Biochemist: The target is a RelE/ParE family toxin from a type II toxin-antitoxin system of Actinomycetes: MSLAFEFHPEADAEFDADVFWYEDREPGLGRRFRMQVGAAVDAVVQDPEAWAVWPGWDREPVVRSKGVHSFSYRVVYFAQDDVLTIVAVANTKRRPGYWRDRVGV

The starting binder is an antibody Fv, numbered sequentially along each chain: VH: QVQLVQSGAEVKKPGASVKVSCKASGYSFTSRILHWVRQAPGQGLEWMGRISPYRGTAKYAPRLQDRVTMTRDTSTSTVYMELSSLRSEDTAVYYCARLEVPWEDSYWGQGTTVTVSS VL: DVVMTQSPLSLPVTLGQPASISCKSSQSLLSSSGINMLHWFQQRPGQSPRRLIYKASNRVSGVPDRFSGSGSGTDFTLKISRVEAEDVGVYYCMQDLKTPYTFGQGTRLEIK

Structure prediction before any mutation:
């Protein structure tokens, strides 16, 4: 059965910032971005262990990521305390691992 | 369509416990966190805690953590909130809610009135 | 805990006139990405709360455009440009940047 998921507040905020940015650039683009991220999250929730461990990650909780179709983004997540947490909707042009302080507790 | 249906009103004496149920339908029960929020008469809303229905792991508001327990039953798609050592200040309407994600709005139960009186 | 303070707590308004509700937080609600994690809820008499405005200024789908939100950091405002009878109820601000999530005390809007 699917593990319950949530967004880390910073991931929620940055995702909506980028949705707003895309929509402002072109009507409907933010909607498409949201849809593709939603599809990536669905895939992650459906099979949390299917996706690559973050390069060099060697501690608990295990952090993994899934690419977002058509956008240069990755959904970064971990599972802990009975919840799958989306820790970032990471633009691949940002510094890798900028979200590290969101993991755990 | 998503529905959260709560158990009926309760009248309790101080010192007793109350257990409110919230039955979920219209979605995969374990896939979303459920929250409990209460509202005393004429007062604001107070977040009480949340539960992941997958294994029943809960987190509670610090001021209530000594008295509140949240559980679930996956076979009936139902979560429970139990509040012990009731006081008159616990008189409130208790809501379960499935809070929003970026692409889905929130859904709230109809509320359960709990009255604590002698 | 992040303390959320609303004013006024009671707001009698003449039909058709504007209404304004203030919410102040004890800590900044600005995320590192520049988004305010402050939301506004409406609770009509006898109903469950519903979300009106999310992330300070964004209307939830189906919410009339007479509702608007503004502000940043610690100071936020909900405005109703022209109050209608159906707007009677209690309005709450709420933050979800930090656990525990916290609400303002509520502002009761009434028609005078």

How does it sit?

Structural biologist: Heavy CDR-H1 follows the target's N-terminal segment, CDR-H2 surrounds target loop residue Asp82, and heavy Trp103 lies against target Phe5, Phe7 and Phe15. The light chain covers the target helix running from Pro9 through Phe20. All structures and binding effects here are computed and would need confirming by experiment.

Biochemist: What would you anticipate from heavy S52Y?

Structural biologist: A large decline in predicted binding. Heavy Ser52 hydrogen-bonds to both the backbone and side chain of target Asp82. The mutant cannot be placed reliably, but a tyrosine ring probably crowds that loop. Serine stays.

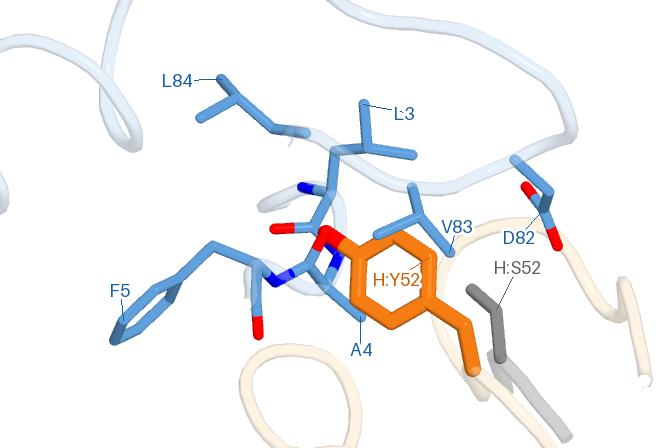
Heavy S52Y near target Ala4 and Asp82, with the old side chain gray, the new one orange and target residues blue. The close-ups each come from a single predicted structure, whose polar contacts are dashed; the text follows the consensus of the predictions, so the two can differ.

Biochemist: Would heavy S52R/Y54F with light S33G be worth keeping?

Structural biologist: No, predicted binding falls steeply. In the starting design, heavy Ser52 holds target Asp82, heavy Tyr54 touches that residue and the target's N-terminus, and light Ser33 hydrogen-bonds to the backbone of target Glu14. The new contacts are uncertain, and no single mutation can be blamed.

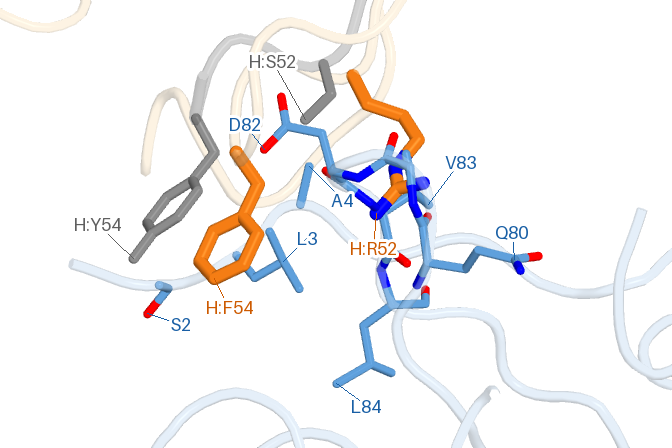
Heavy S52R/Y54F near target Ser2, Leu3 and Asp82.

Biochemist: Is binding diminished in the light S31T mutant?

Structural biologist: No, it is predicted to be enhanced. Light Ser31 only grazes target Glu10 and Ala13, whereas threonine rests against both. Its extra methyl probably fills a small gap beside the helix, although light Met37 loses touch with target Ala13. This becomes the best design so far.

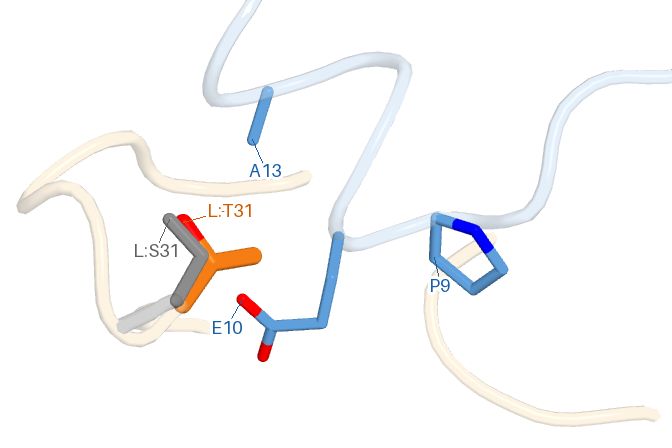
Light S31T beside target Pro9, Glu10 and Ala13.

Biochemist: In which direction does adding light M37F push binding?

Structural biologist: Downward, in the prediction. The ring keeps methionine's contacts with target Pro9 and Asp12 and adds Ala13, while heavy Arg55 gains a salt bridge to target Asp82. However, light Lys55 loses its packing against target Asp12, so the rigid ring may disturb its neighbours. Methionine stays.

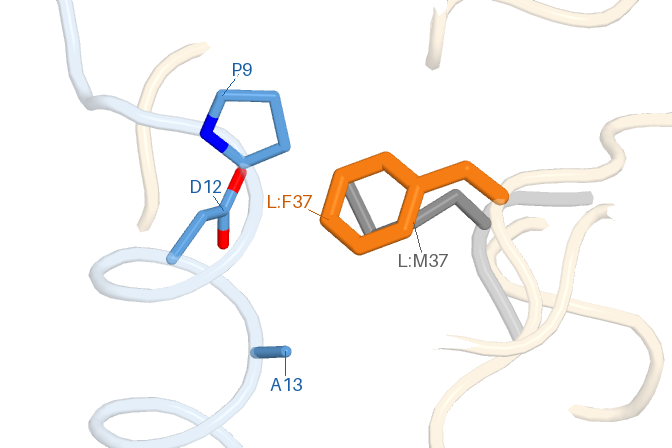
Light M37F beside target Pro9, Asp12 and Ala13.

Biochemist: What would you expect from light M37K?

Structural biologist: Much weaker computed binding. Lysine might seem a natural partner for target Asp12, but the mutant has no dependable bound arrangement. Methionine also covers the nonpolar ring of target Pro9, where burying a charge may be costly.

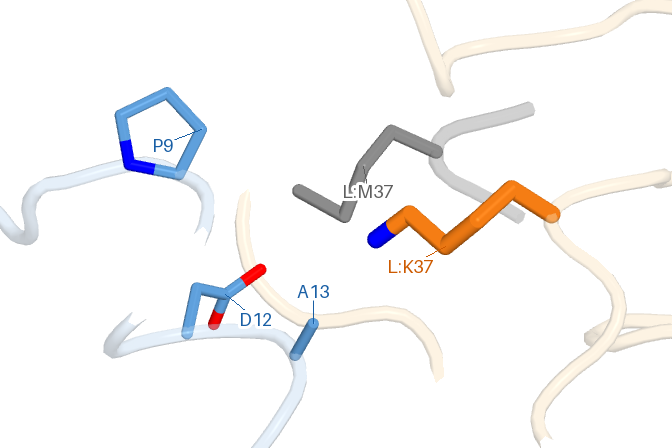
Light M37K with target Pro9, Asp12 and Ala13.

Biochemist: Would light T31N be worth adopting?

Structural biologist: No, modelled binding drops sharply. Threonine fits against target Glu10 and Ala13, and where asparagine would settle is unclear. Its longer, more polar side chain presumably suits that close fit poorly.

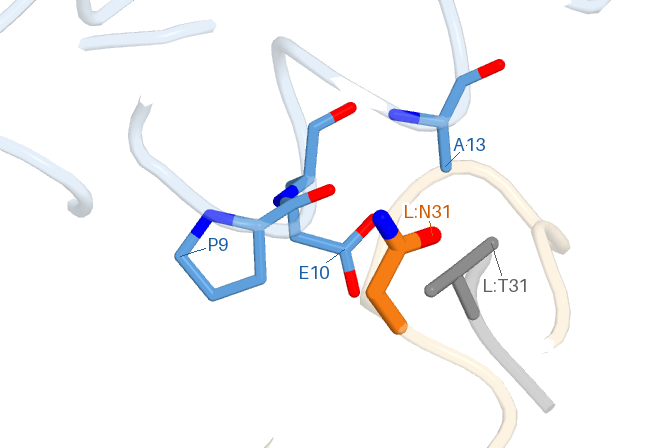
Light T31N near target Pro9, Glu10 and Ala13.

Biochemist: Does light T31V diminish binding?

Structural biologist: Yes, the prediction is weaker. Valine keeps the contact with target Glu10 but loses Ala13. Packing also lapses between light Lys55 and target Asp12, and between light Asn58 and target Phe20. Valine has nearly threonine's shape, which suggests the hydroxyl matters as well as the branching. Threonine stays.

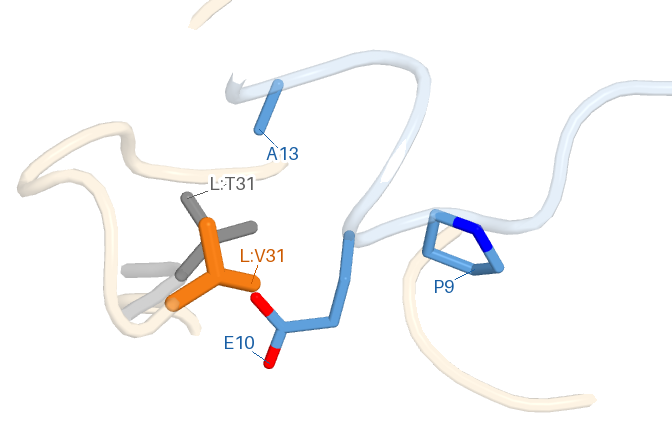
Light T31V with target Pro9, Glu10 and Ala13.

Biochemist: Which way does light N58F move binding?

Structural biologist: Predicted binding stays about where it is. Both asparagine and phenylalanine lean on target Phe20, and pairing two aromatic rings brings no evident benefit. The best design so far keeps asparagine.

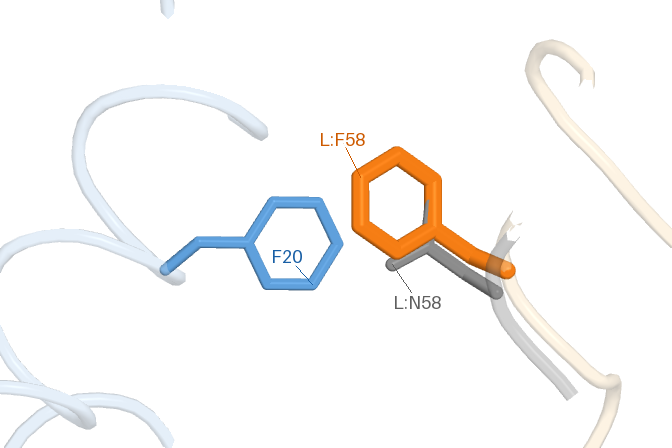
Light N58F beside target Phe20.

Biochemist: What outcome would you anticipate for light K55V?

Structural biologist: A large predicted loss. Light Lys55 lies against target Asp12 and Asp16, one helical turn apart, and forms salt bridges with both. The mutant's placement is uncertain, but short, uncharged valine cannot supply those bridges, which likely explains the decline.

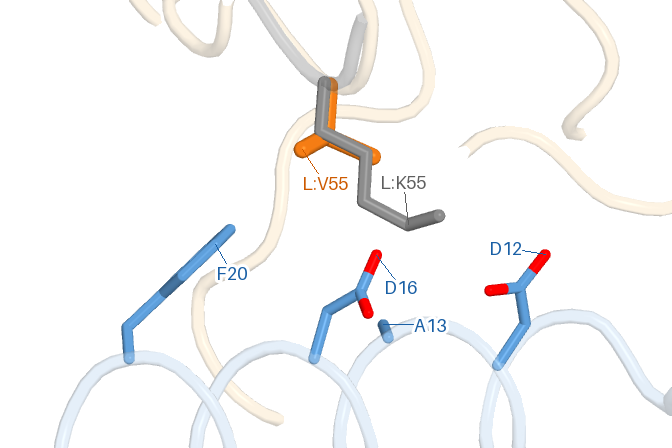
Light K55V near target Asp12 and Asp16.

Biochemist: Would heavy S52N/P53W/R55H be worth carrying forward?

Structural biologist: No, it is expected to bind far less well. Heavy Ser52 and the backbone of heavy Arg55 hydrogen-bond to target Asp82, while heavy Pro53 just brushes target Ala4. No trustworthy arrangement emerges for the mutant. Added bulk and the loss of proline could reshape the loop, but the mutations' effects cannot be separated.

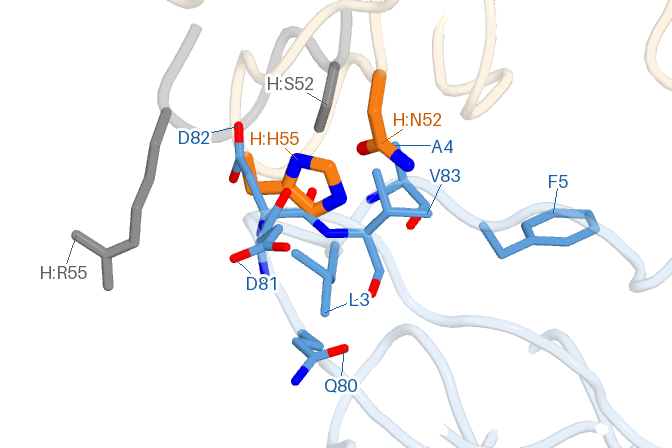
Heavy S52N/R55H near target Asp81, Asp82 and Val83.

Biochemist: Is binding reduced with heavy Y54K?

Structural biologist: No, computed binding improves. Tyrosine touches target Met1, Ser2, Leu3 and Asp82, while lysine retains only Met1 and Leu3, so the contacts do not explain the gain. A positive charge may suit the neighbourhood of target Asp81 and Asp82, though lysine makes no salt bridge there. Heavy Y54K joins light S31T in the best design so far.

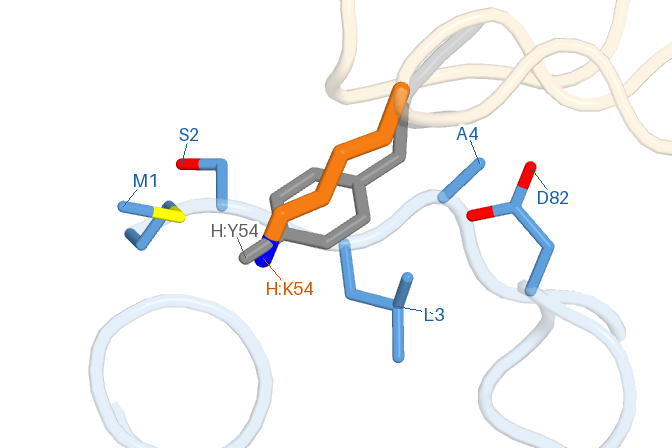
Heavy Y54K with target Met1, Ser2, Leu3 and Asp82.

Biochemist: Where does heavy I33L/T57G with light I35M push binding?

Structural biologist: Upward, by prediction. At heavy position 33, leucine exchanges isoleucine's contacts with target Glu6 and Val83 for Ala4. Heavy Gly57 gives up threonine's side-chain contacts with target Asp81 and Asp82 but keeps the backbone hydrogen bond to Asp82. Light Met35 covers the same nonpolar patch as isoleucine: target Ala13, Ala17 and Phe20.

Elsewhere, heavy Ser28 and Thr30 gain hydrogen bonds to target Ser2, and light Ser33 meets target Ala13. Heavy Arg50 loses a salt bridge to target Glu6, and heavy Pro102 leaves target Phe7 and Phe15. The interface seems to resettle, and no mutation earns the credit alone. All three enter the best design so far.

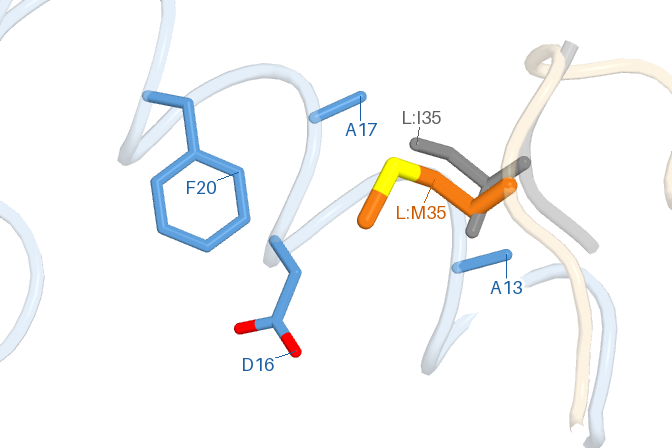
Light I35M beside target Ala13, Ala17 and Phe20.

Biochemist: What would you expect from heavy G56I with light T31S/N58D?

Structural biologist: A steep decline in modelled binding. Beforehand, the backbone of heavy Gly56 hydrogen-bonds to target Asp82, light Thr31 meets target Glu10 and Ala13, and light Asn58 touches target Phe20. The mutant's contacts are unresolved. Serine undoes an earlier gain, isoleucine may strain the heavy loop, and aspartate may repel the acidic target helix, but their shares are unknown.

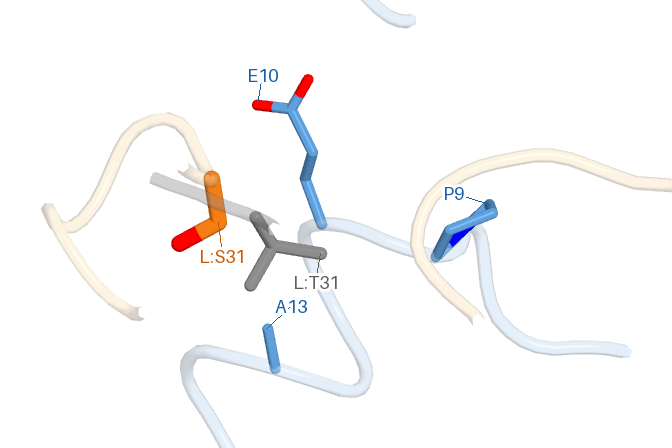
Light T31S near target Pro9, Glu10 and Ala13.

Biochemist: Would light M37R be worth keeping?

Structural biologist: No, predicted binding is far weaker. Arginine forms a salt bridge with target Asp12 but sacrifices methionine's packing against Pro9 and Asp12. Light Thr31, Ser33 and Met35 also lose contact with target Glu10, Glu14 and Ala17, respectively. Heavy Lys54 gains a hydrogen bond to the backbone of target Met1, and heavy Pro102 regains target Phe7 and Phe15, yet these apparently cannot offset the looser fit along the helix.

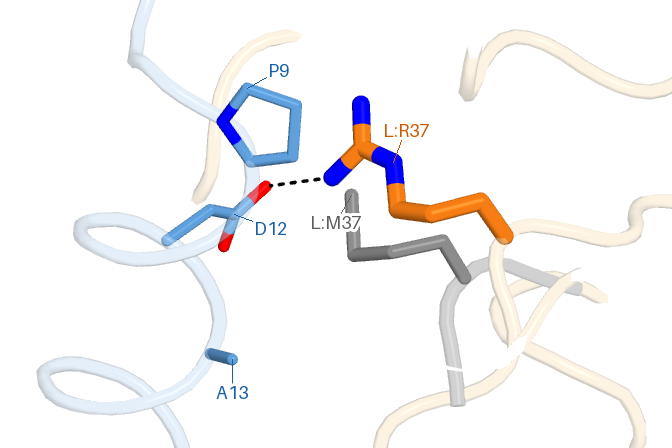
Light M37R beside target Pro9, Asp12 and Ala13.

Biochemist: Is binding diminished by heavy S52A?

Structural biologist: No, it is predicted to be essentially unchanged. Alanine loses serine's hydrogen bonds to target Asp82 but still nestles against it. Heavy Leu33 picks up target Glu6, heavy Pro102 picks up target Phe7, and heavy Lys54 trades packing against target Met1 for a hydrogen bond to its backbone. Heavy Ser28 and Thr30 lose their bonds to the side chain of target Ser2. Small size seems more important than the hydroxyl at heavy position 52. With no clear gain, serine stays.

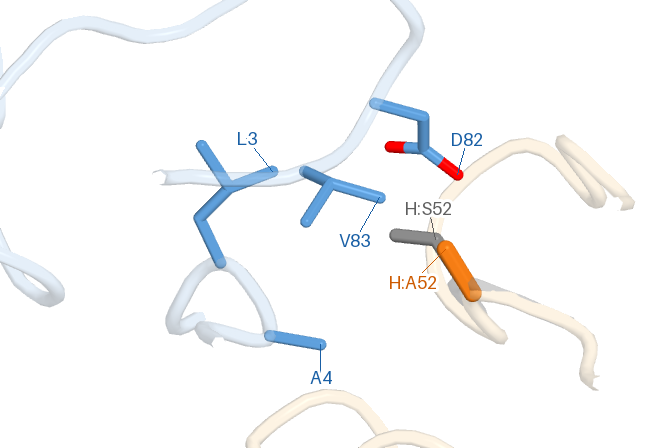
Heavy S52A near target Ala4, Asp82 and Val83.

Biochemist: Which design is best overall?

Structural biologist: The one carrying heavy I33L/Y54K/T57G and light S31T/I35M. It has a confidently modelled interface and is predicted to bind far better than the start.

Its sequence is: VH: QVQLVQSGAEVKKPGASVKVSCKASGYSFTSRLLHWVRQAPGQGLEWMGRISPKRGGAKYAPRLQDRVTMTRDTSTSTVYMELSSLRSEDTAVYYCARLEVPWEDSYWGQGTTVTVSS VL: DVVMTQSPLSLPVTLGQPASISCKSSQSLLTSSGMNMLHWFQQRPGQSPRRLIYKASNRVSGVPDRFSGSGSGTDFTLKISRVEAEDVGVYYCMQDLKTPYTFGQGTRLEIK

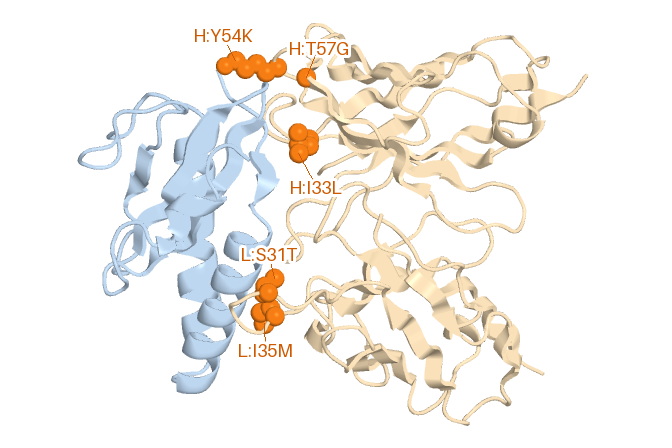
The final complex, with the target pale blue, the binder pale orange and side chains that differ from the start as orange spheres.

Biochemist: What does this target want from a binder?

Structural biologist: Along the target helix, the predictions favor close packing and a well-placed charge. On the light chain, that means threonine at 31, flexible, uncharged methionine at 37, and Lys55 bridging target Asp12 and Asp16. A nonpolar side chain at light 35 covers target Ala13, Ala17 and Phe20, while light 58 accepts asparagine or phenylalanine.

Around target Asp82, they favor serine or alanine at heavy 52, with backbone hydrogen bonds from heavy 55 to 57, and lysine over tyrosine at heavy 54. Heavy Thr30 and Trp103 hold the target's N-terminal segment and its Phe7 and Phe15, respectively, though neither is varied. Heavy Leu33, heavy Gly57 and light Met35 are supported only as a set.

The predictions argue against bulk at heavy 52, serine, valine or asparagine at light 31, and losing the lysine at light 55. They also disfavor an aromatic ring or a positive charge at light 37, even when that charge makes a salt bridge.